Tuning a minibinder against a Trueperaceae CoA pyrophosphatase

The starting design is a 63-residue minibinder, modelled with one short strand and two helices lying against a CoA pyrophosphatase from Trueperaceae. Every structure and outcome here is a computational prediction, with no assay behind it.

The target, possibly one domain of the enzyme: MHQVTSPFNYQELKANLETRQRETMTIDEFRPAAVLVPLLKKESGYELLFTVRSSQLRSHAGQISFPGGRLDEGETIIDAACRETFEEIGISIDRQHILGFLDDHPSPARYIVTPVLALVSWPQPLCVNHCEVDEVFTVPLETLLQLEPRAEDRELRNYKRKLHYYDYQGYSIWGLTGNVVKNFLDVWRQVHE

The starting binder: RTFTLNFKDFEDPDSDFDDEELFDKFLNEFEEFYRRNGGSPSGKFFDVFLDFLEELLDYLKKR

The binder's strand pairs with the target's backbone from T24 to D28. Its first helix rests on the target's L156, R157 and Y159, while its second covers target residues H105 to P108 and offers acidic side chains to the target's R154 and R161. Each design mutates the best binder so far, called the parent. Mutations always refer to the binder.

What does F7L/F10Y/E54I do? F7 grazes target residues I27 to F30, F10 leans on the target's R110, and E54 forms salt bridges with its R154 and R161.

Result: The change is predicted to be neutral, and the parent stays. L7 meets the target's F30, Y10 has no steady partner, and I54 lies against both arginines. The binder's D47 gains a salt bridge to the target's R161, perhaps offsetting those lost.

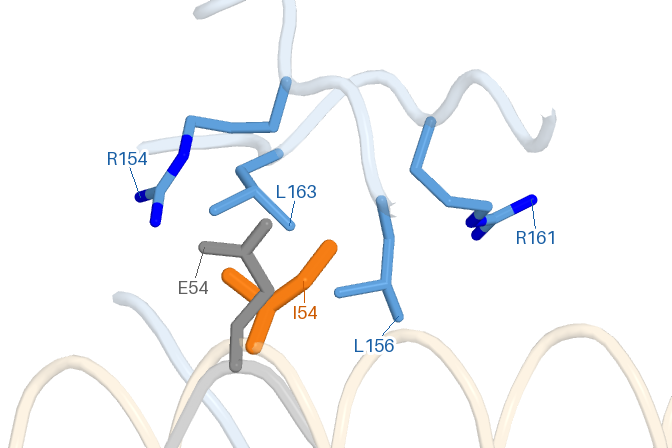
E54I beside the target's R154 and R161, with the old side chain gray, the new one orange and target residues blue. Each close-up shows one of several predicted models, with close polar atoms joined by dashes; some don't hold up in repeat predictions, and the text doesn't count them.

How does F10M/F52W/K62R fare? F10 touches the target's R110, F52 nestles among its F30, P106, S107 and P108, and K62 has no lasting contact.

Result: The predicted effect is negative, and the binder cannot be placed reliably. Tryptophan may be too large for the F52 site, though the other mutations could contribute.

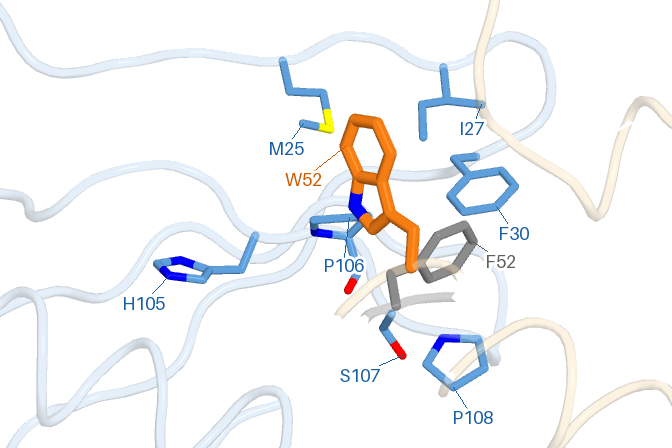
F52W, overlaid on the parent's pose, among the target's F30 and H105 to P108.

What about L5H/E20F/F52R? L5 pairs with the target's backbone and touches its I27, E20 bridges to its R157, and F52 occupies the patch by its P108.

Result: This is predicted to diminish binding, with no dependable pose. Polar side chains at two greasy contacts and a lost salt bridge are all plausible causes.

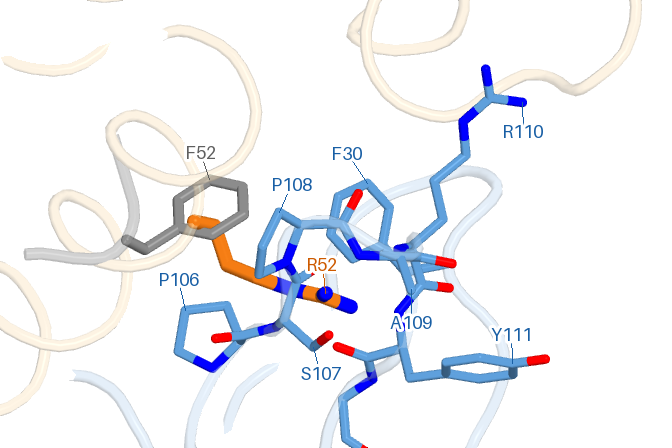
F52R, overlaid on the parent's pose, near the target's F30, P108 and R110.

Next, what happens with T2N/L5I/N6S? T2 hydrogen bonds to the target's T24, L5 sits on its I27, and N6 brushes its D28.

Result: The set is predicted to be tolerated, without displacing the parent. N2 and I5 preserve the old contacts, and S6 adds a hydrogen bond to the target's D28. Such conservative swaps probably leave the strand pairing undisturbed.

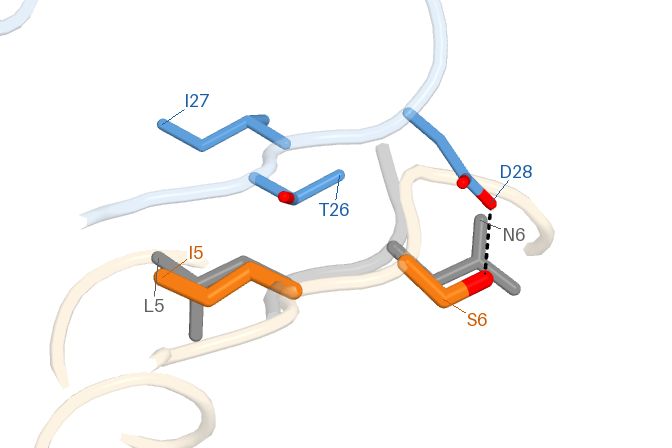
L5I and N6S along the target's T26, I27 and D28.

Where does E31A/F45W/L53R lead? E31 hydrogen bonds to the target's Y159, F45 rests on its E23 and M25, and L53 only skims its L156.

Result: The combination is predicted to be deleterious, and its placement is uncertain. Alanine cannot make the hydrogen bond, and arginine may disturb packing around the second helix, but neither is tested alone.

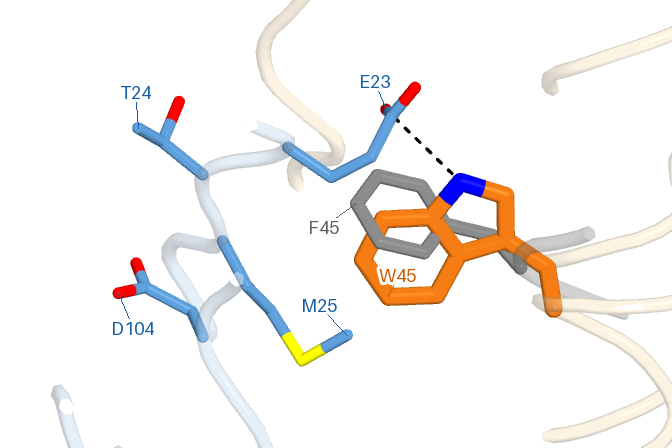
F45W near the target's E23, M25 and D104.

What does F3L do by itself? F3 makes a backbone hydrogen bond with the target's T26.

Result: Predicted binding is essentially unchanged, so the parent stays. L3 keeps that bond, which needs no particular side chain, and touches the target's M25.

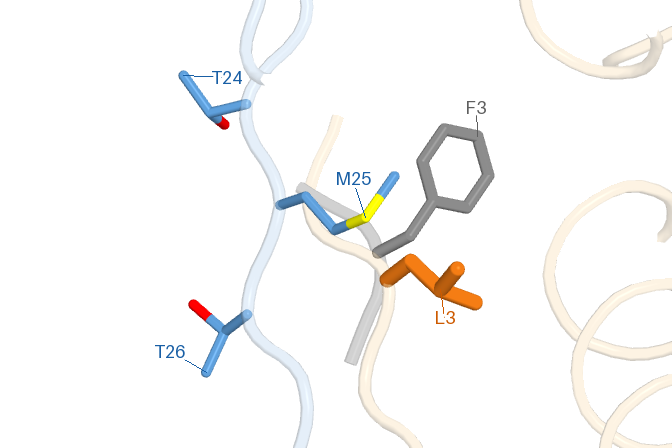
F3L beside the target's T24, M25 and T26.

How about L5K/N6Y/F10Y? L5 covers the target's I27, N6 is at the edge of its D28, and F10 meets its R110.

Result: These mutations are predicted to be damaging and yield no trustworthy pose. F10Y appeared in a neutral design, so suspicion falls on the other two, especially a charged lysine against the target's nonpolar I27.

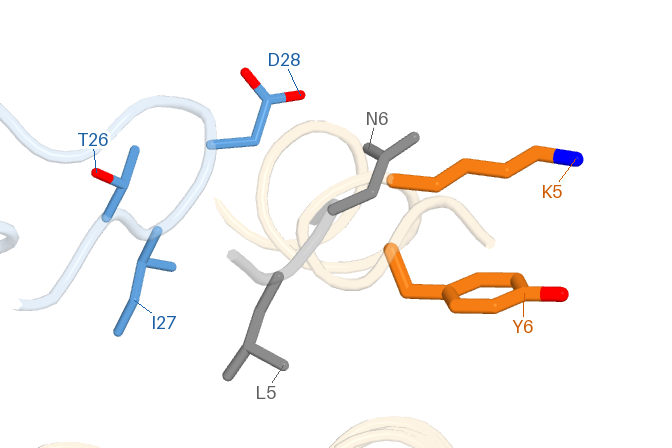
L5K and N6Y, overlaid on the parent's pose, by the target's T26, I27 and D28.

What comes of E11R/L50E/L56F? E11 sits near the target's like-charged E29, L50 contacts its L156, Y159 and R161, and L56 grazes its P108.

Result: The predicted effect is neutral, and nothing is carried forward. R11 has no stable contact, E50 retains only the target's R161, and F56 settles on its P108. The binder gains contacts with the target's F30 and R110 but loses some with its R157 and Y159, which may balance out.

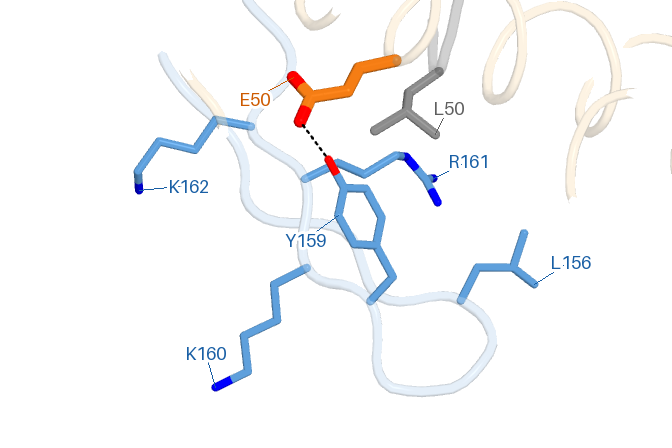
L50E near the target's L156, Y159 and R161.

And D24E/L50E/E54L? D24 forms a salt bridge with the target's R157, L50 lies against its L156, Y159 and R161, and E54 pairs with its R154 and R161.

Result: The trio is predicted to diminish binding, leaving the pose unresolved. L50E and a nonpolar residue at 54 each appeared in neutral designs, so losing both original contacts together may be the problem.

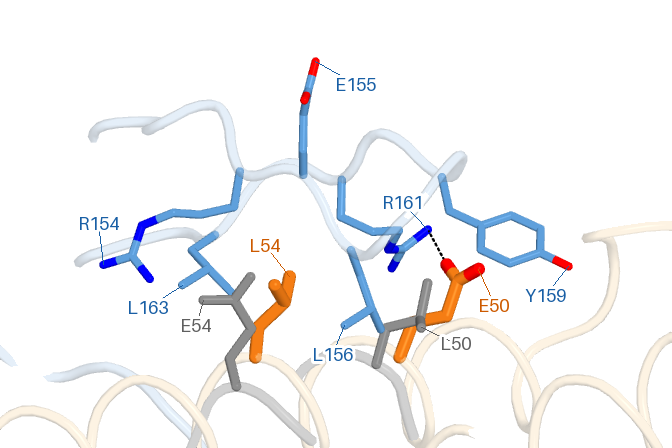
E54L and L50E facing the target's R154, L156, Y159 and R161.

What is the effect of T2H/L27M/F30V? T2 hydrogen bonds to the target's T24, L27 touches its R157 and Y159, and the binder's own F30 has no steady target contact.

Result: This is predicted to boost binding, and it becomes the parent. H2 hydrogen bonds to the target's T24 and T26 and lies across its M25. M27 stays on the target's Y159, and V30 remains out of contact. Histidine's broader hold on the strand is an appealing explanation, but the three mutations share the credit.

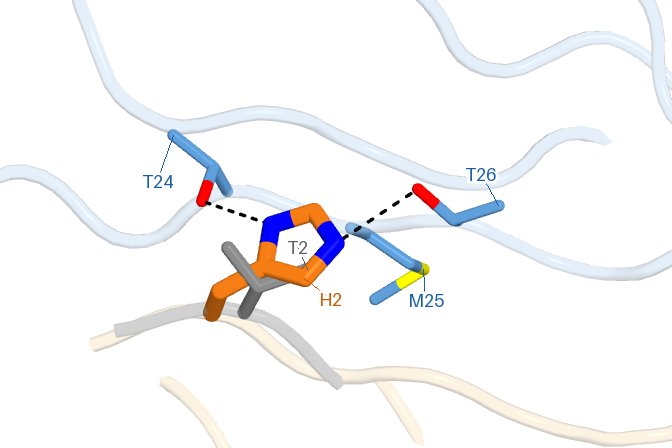
T2H against the target's T24, M25 and T26.

How does this parent respond to F7L/K8E/L50E? F7 now rests on the target's I27, D28 and F30, K8 on its D28, and L50 on its Y159 and R161.

Result: The predicted effect is strongly negative, with no reliable pose. K8E places an acid by the target's acidic D28, and the other mutations may cost packing that matters more in this parent.

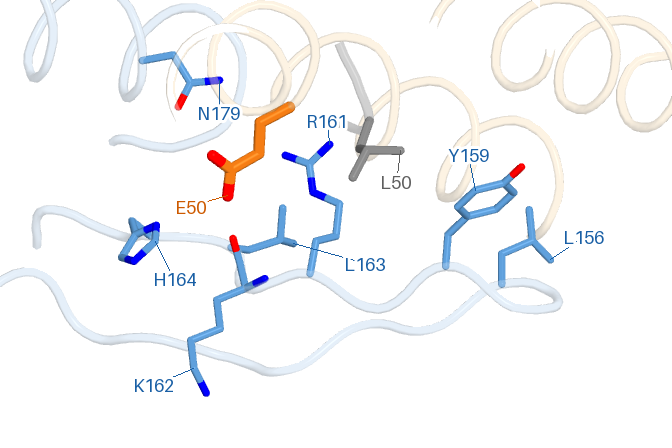
L50E by the target's L156, Y159 and R161.

What does F3L alone do in this background? F3 here pairs with the backbone of the target's T24 and T26 and touches its M25.

Result: It is predicted to be highly advantageous, and it joins the parent. L3 makes the same contacts, so they do not explain the gain. Elsewhere, the binder's R1 reaches the target's Q21, F7 reaches its R110, and K8 hydrogen bonds to its D28 through the backbone. Perhaps leucine lets the strand settle. The same mutation was neutral earlier, so background matters.

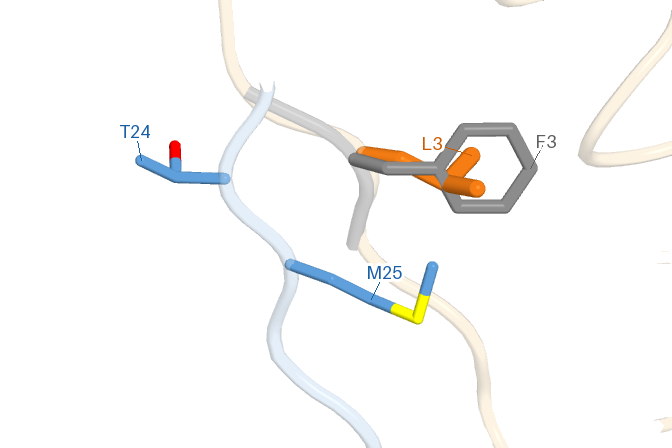
F3L next to the target's T24 and M25.

And F7L on its own? F7 spans the target's I27, F30 and R110, with a backbone hydrogen bond to its D28.

Result: The swap is predicted to be deleterious. L7 keeps the hydrogen bond but loses the packing, probably because it cannot span the site. When F7L appeared in a neutral design, F7 was scarcely engaged and had less to lose.

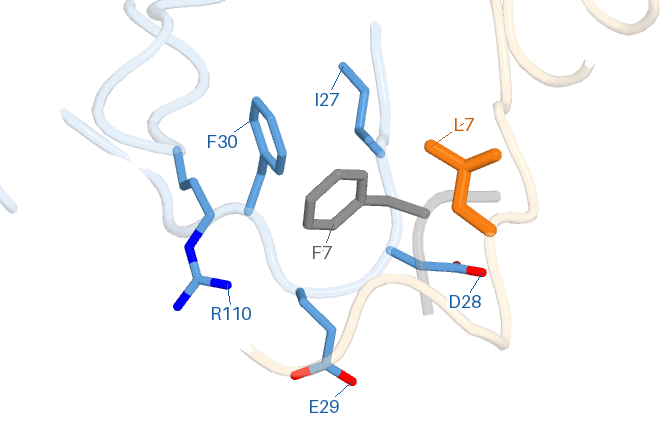
F7L among the target's I27, D28, F30 and R110.

What happens with D24E/F45Y/V48Y? D24 now only brushes the target's R157, F45 contacts its E23 and M25, and V48 its H105 and N179.

Result: The predicted effect is positive, making this the parent. E24 has no steady contact, Y45 lies on the target's E23 and D103, and Y48 extends to its K182 while keeping H105 and N179. The binder's D19 also gains a salt bridge to the target's R157. Tyrosine's ring and hydroxyl plausibly suit these polar surroundings, though no mutation is isolated.

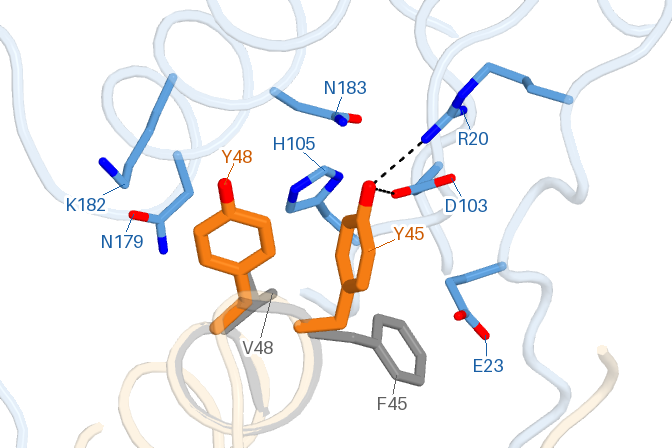
F45Y and V48Y near the target's E23, D103, H105, N179 and K182.

How does R1G/D16P/N37Y turn out? R1 touches the target's Q21, pairs with the backbone of its R22 and T24, and bridges to its E23. D16 and N37 have no lasting target contacts.

Result: The design is predicted to be severely damaging and cannot be positioned with confidence. Glycine removes the salt bridge and may loosen the strand, while proline could distort the binder's loop.

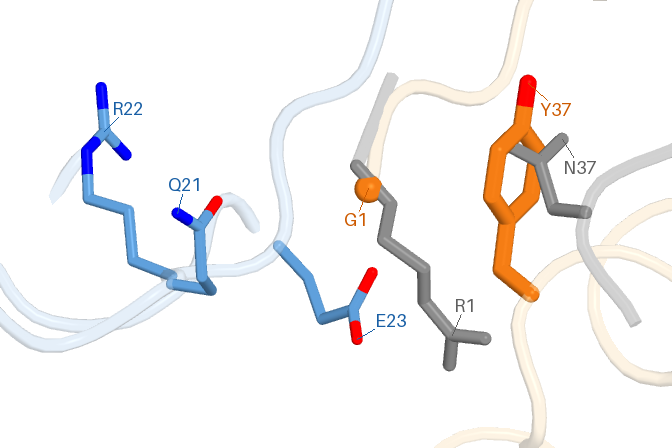
R1G and N37Y, with the target's Q21, R22 and E23.

What about N6D/D16P/K62N? N6 skims the target's D28, while D16 and K62 have no steady partners on the target.

Result: This is predicted to diminish binding sharply, and no clear pose emerges. The old contacts explain little. Repulsion between D6 and the target's D28 is possible, as is loop strain from P16.

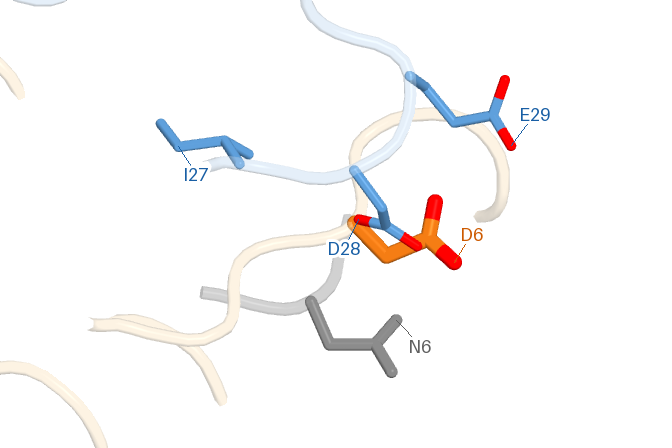
N6D, overlaid on the parent's pose, near the target's I27, D28 and E29.

What does L5I/N6D/F7L do? L5 sits on the target's I27, N6 borders its D28, and F7 covers its I27, F30 and R110.

Result: The predicted effect is negative and large. I5 keeps the leucine's contacts, but D6 lies near the target's like-charged D28, and L7 loses its F30 and R110. Repulsion probably compounds the cost already seen for F7L.

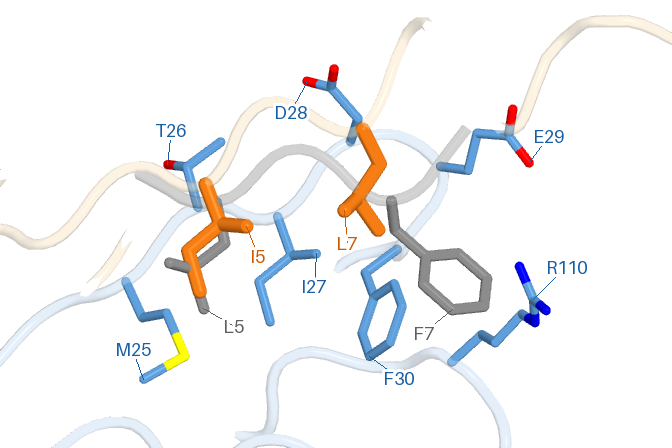
L5I and F7L along target residues M25 to F30 and R110.

How does F7G/E20Y/L56Y fare? F7 lies across the target's I27, F30 and R110, E20 bridges to its R157, and L56 touches its P108.

Result: The set is predicted to be highly deleterious, with no credible pose. Glycine removes the ring at position 7 and tyrosine cannot replace the salt bridge, so both likely contribute.

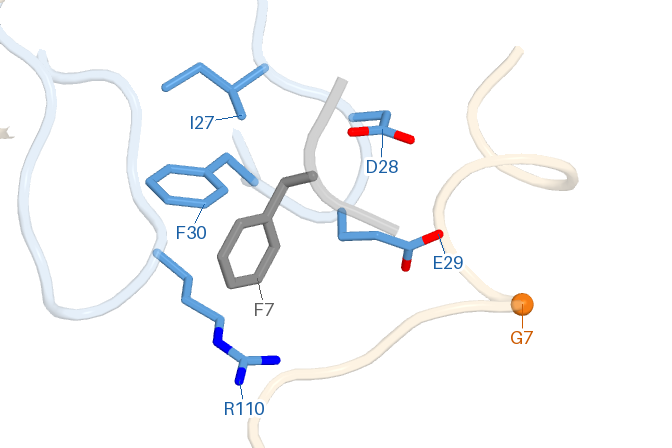
F7G, overlaid on the parent's pose, by the target's I27, F30 and R110.

The best design overall carries T2H/F3L/D24E/L27M/F30V/F45Y/V48Y. It has a confidently modelled interface and is predicted to bind far better than the start.

Its sequence: RHLTLNFKDFEDPDSDFDDEELFEKFMNEVEEFYRRNGGSPSGKYFDYFLDFLEELLDYLKKR

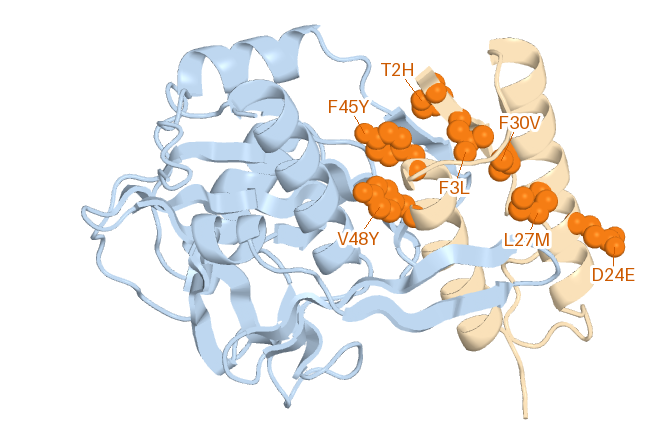
The final complex, with the target pale blue, the binder pale orange and side chains that differ from the start as orange spheres.

The predictions favor a binder strand paired along the target's R22 to D28, with arginine at 1 for the target's E23, histidine at 2 with leucine at 3 over its M25, and leucine or isoleucine at 5 against its I27. Phenylalanine at 7 then spans the target's I27, F30 and R110.

On the helices, they favor keeping F52 by the target's P106 to P108, nonpolar F23, M27 and L50 around its Y159, and tyrosines at 45 and 48 on the polar rim. Acids at 19, 20, 51 and 54 complement the target's R157, R161 and R154, although the salt bridges from 54 look replaceable.

They disfavor shrinking F7 once it is engaged. More tentatively, since these mutations only came in groups, they disfavor acids at 6 or 8 near the target's D28, histidine or lysine at 5, tryptophan or arginine at 52, glycine at 1 and proline at 16.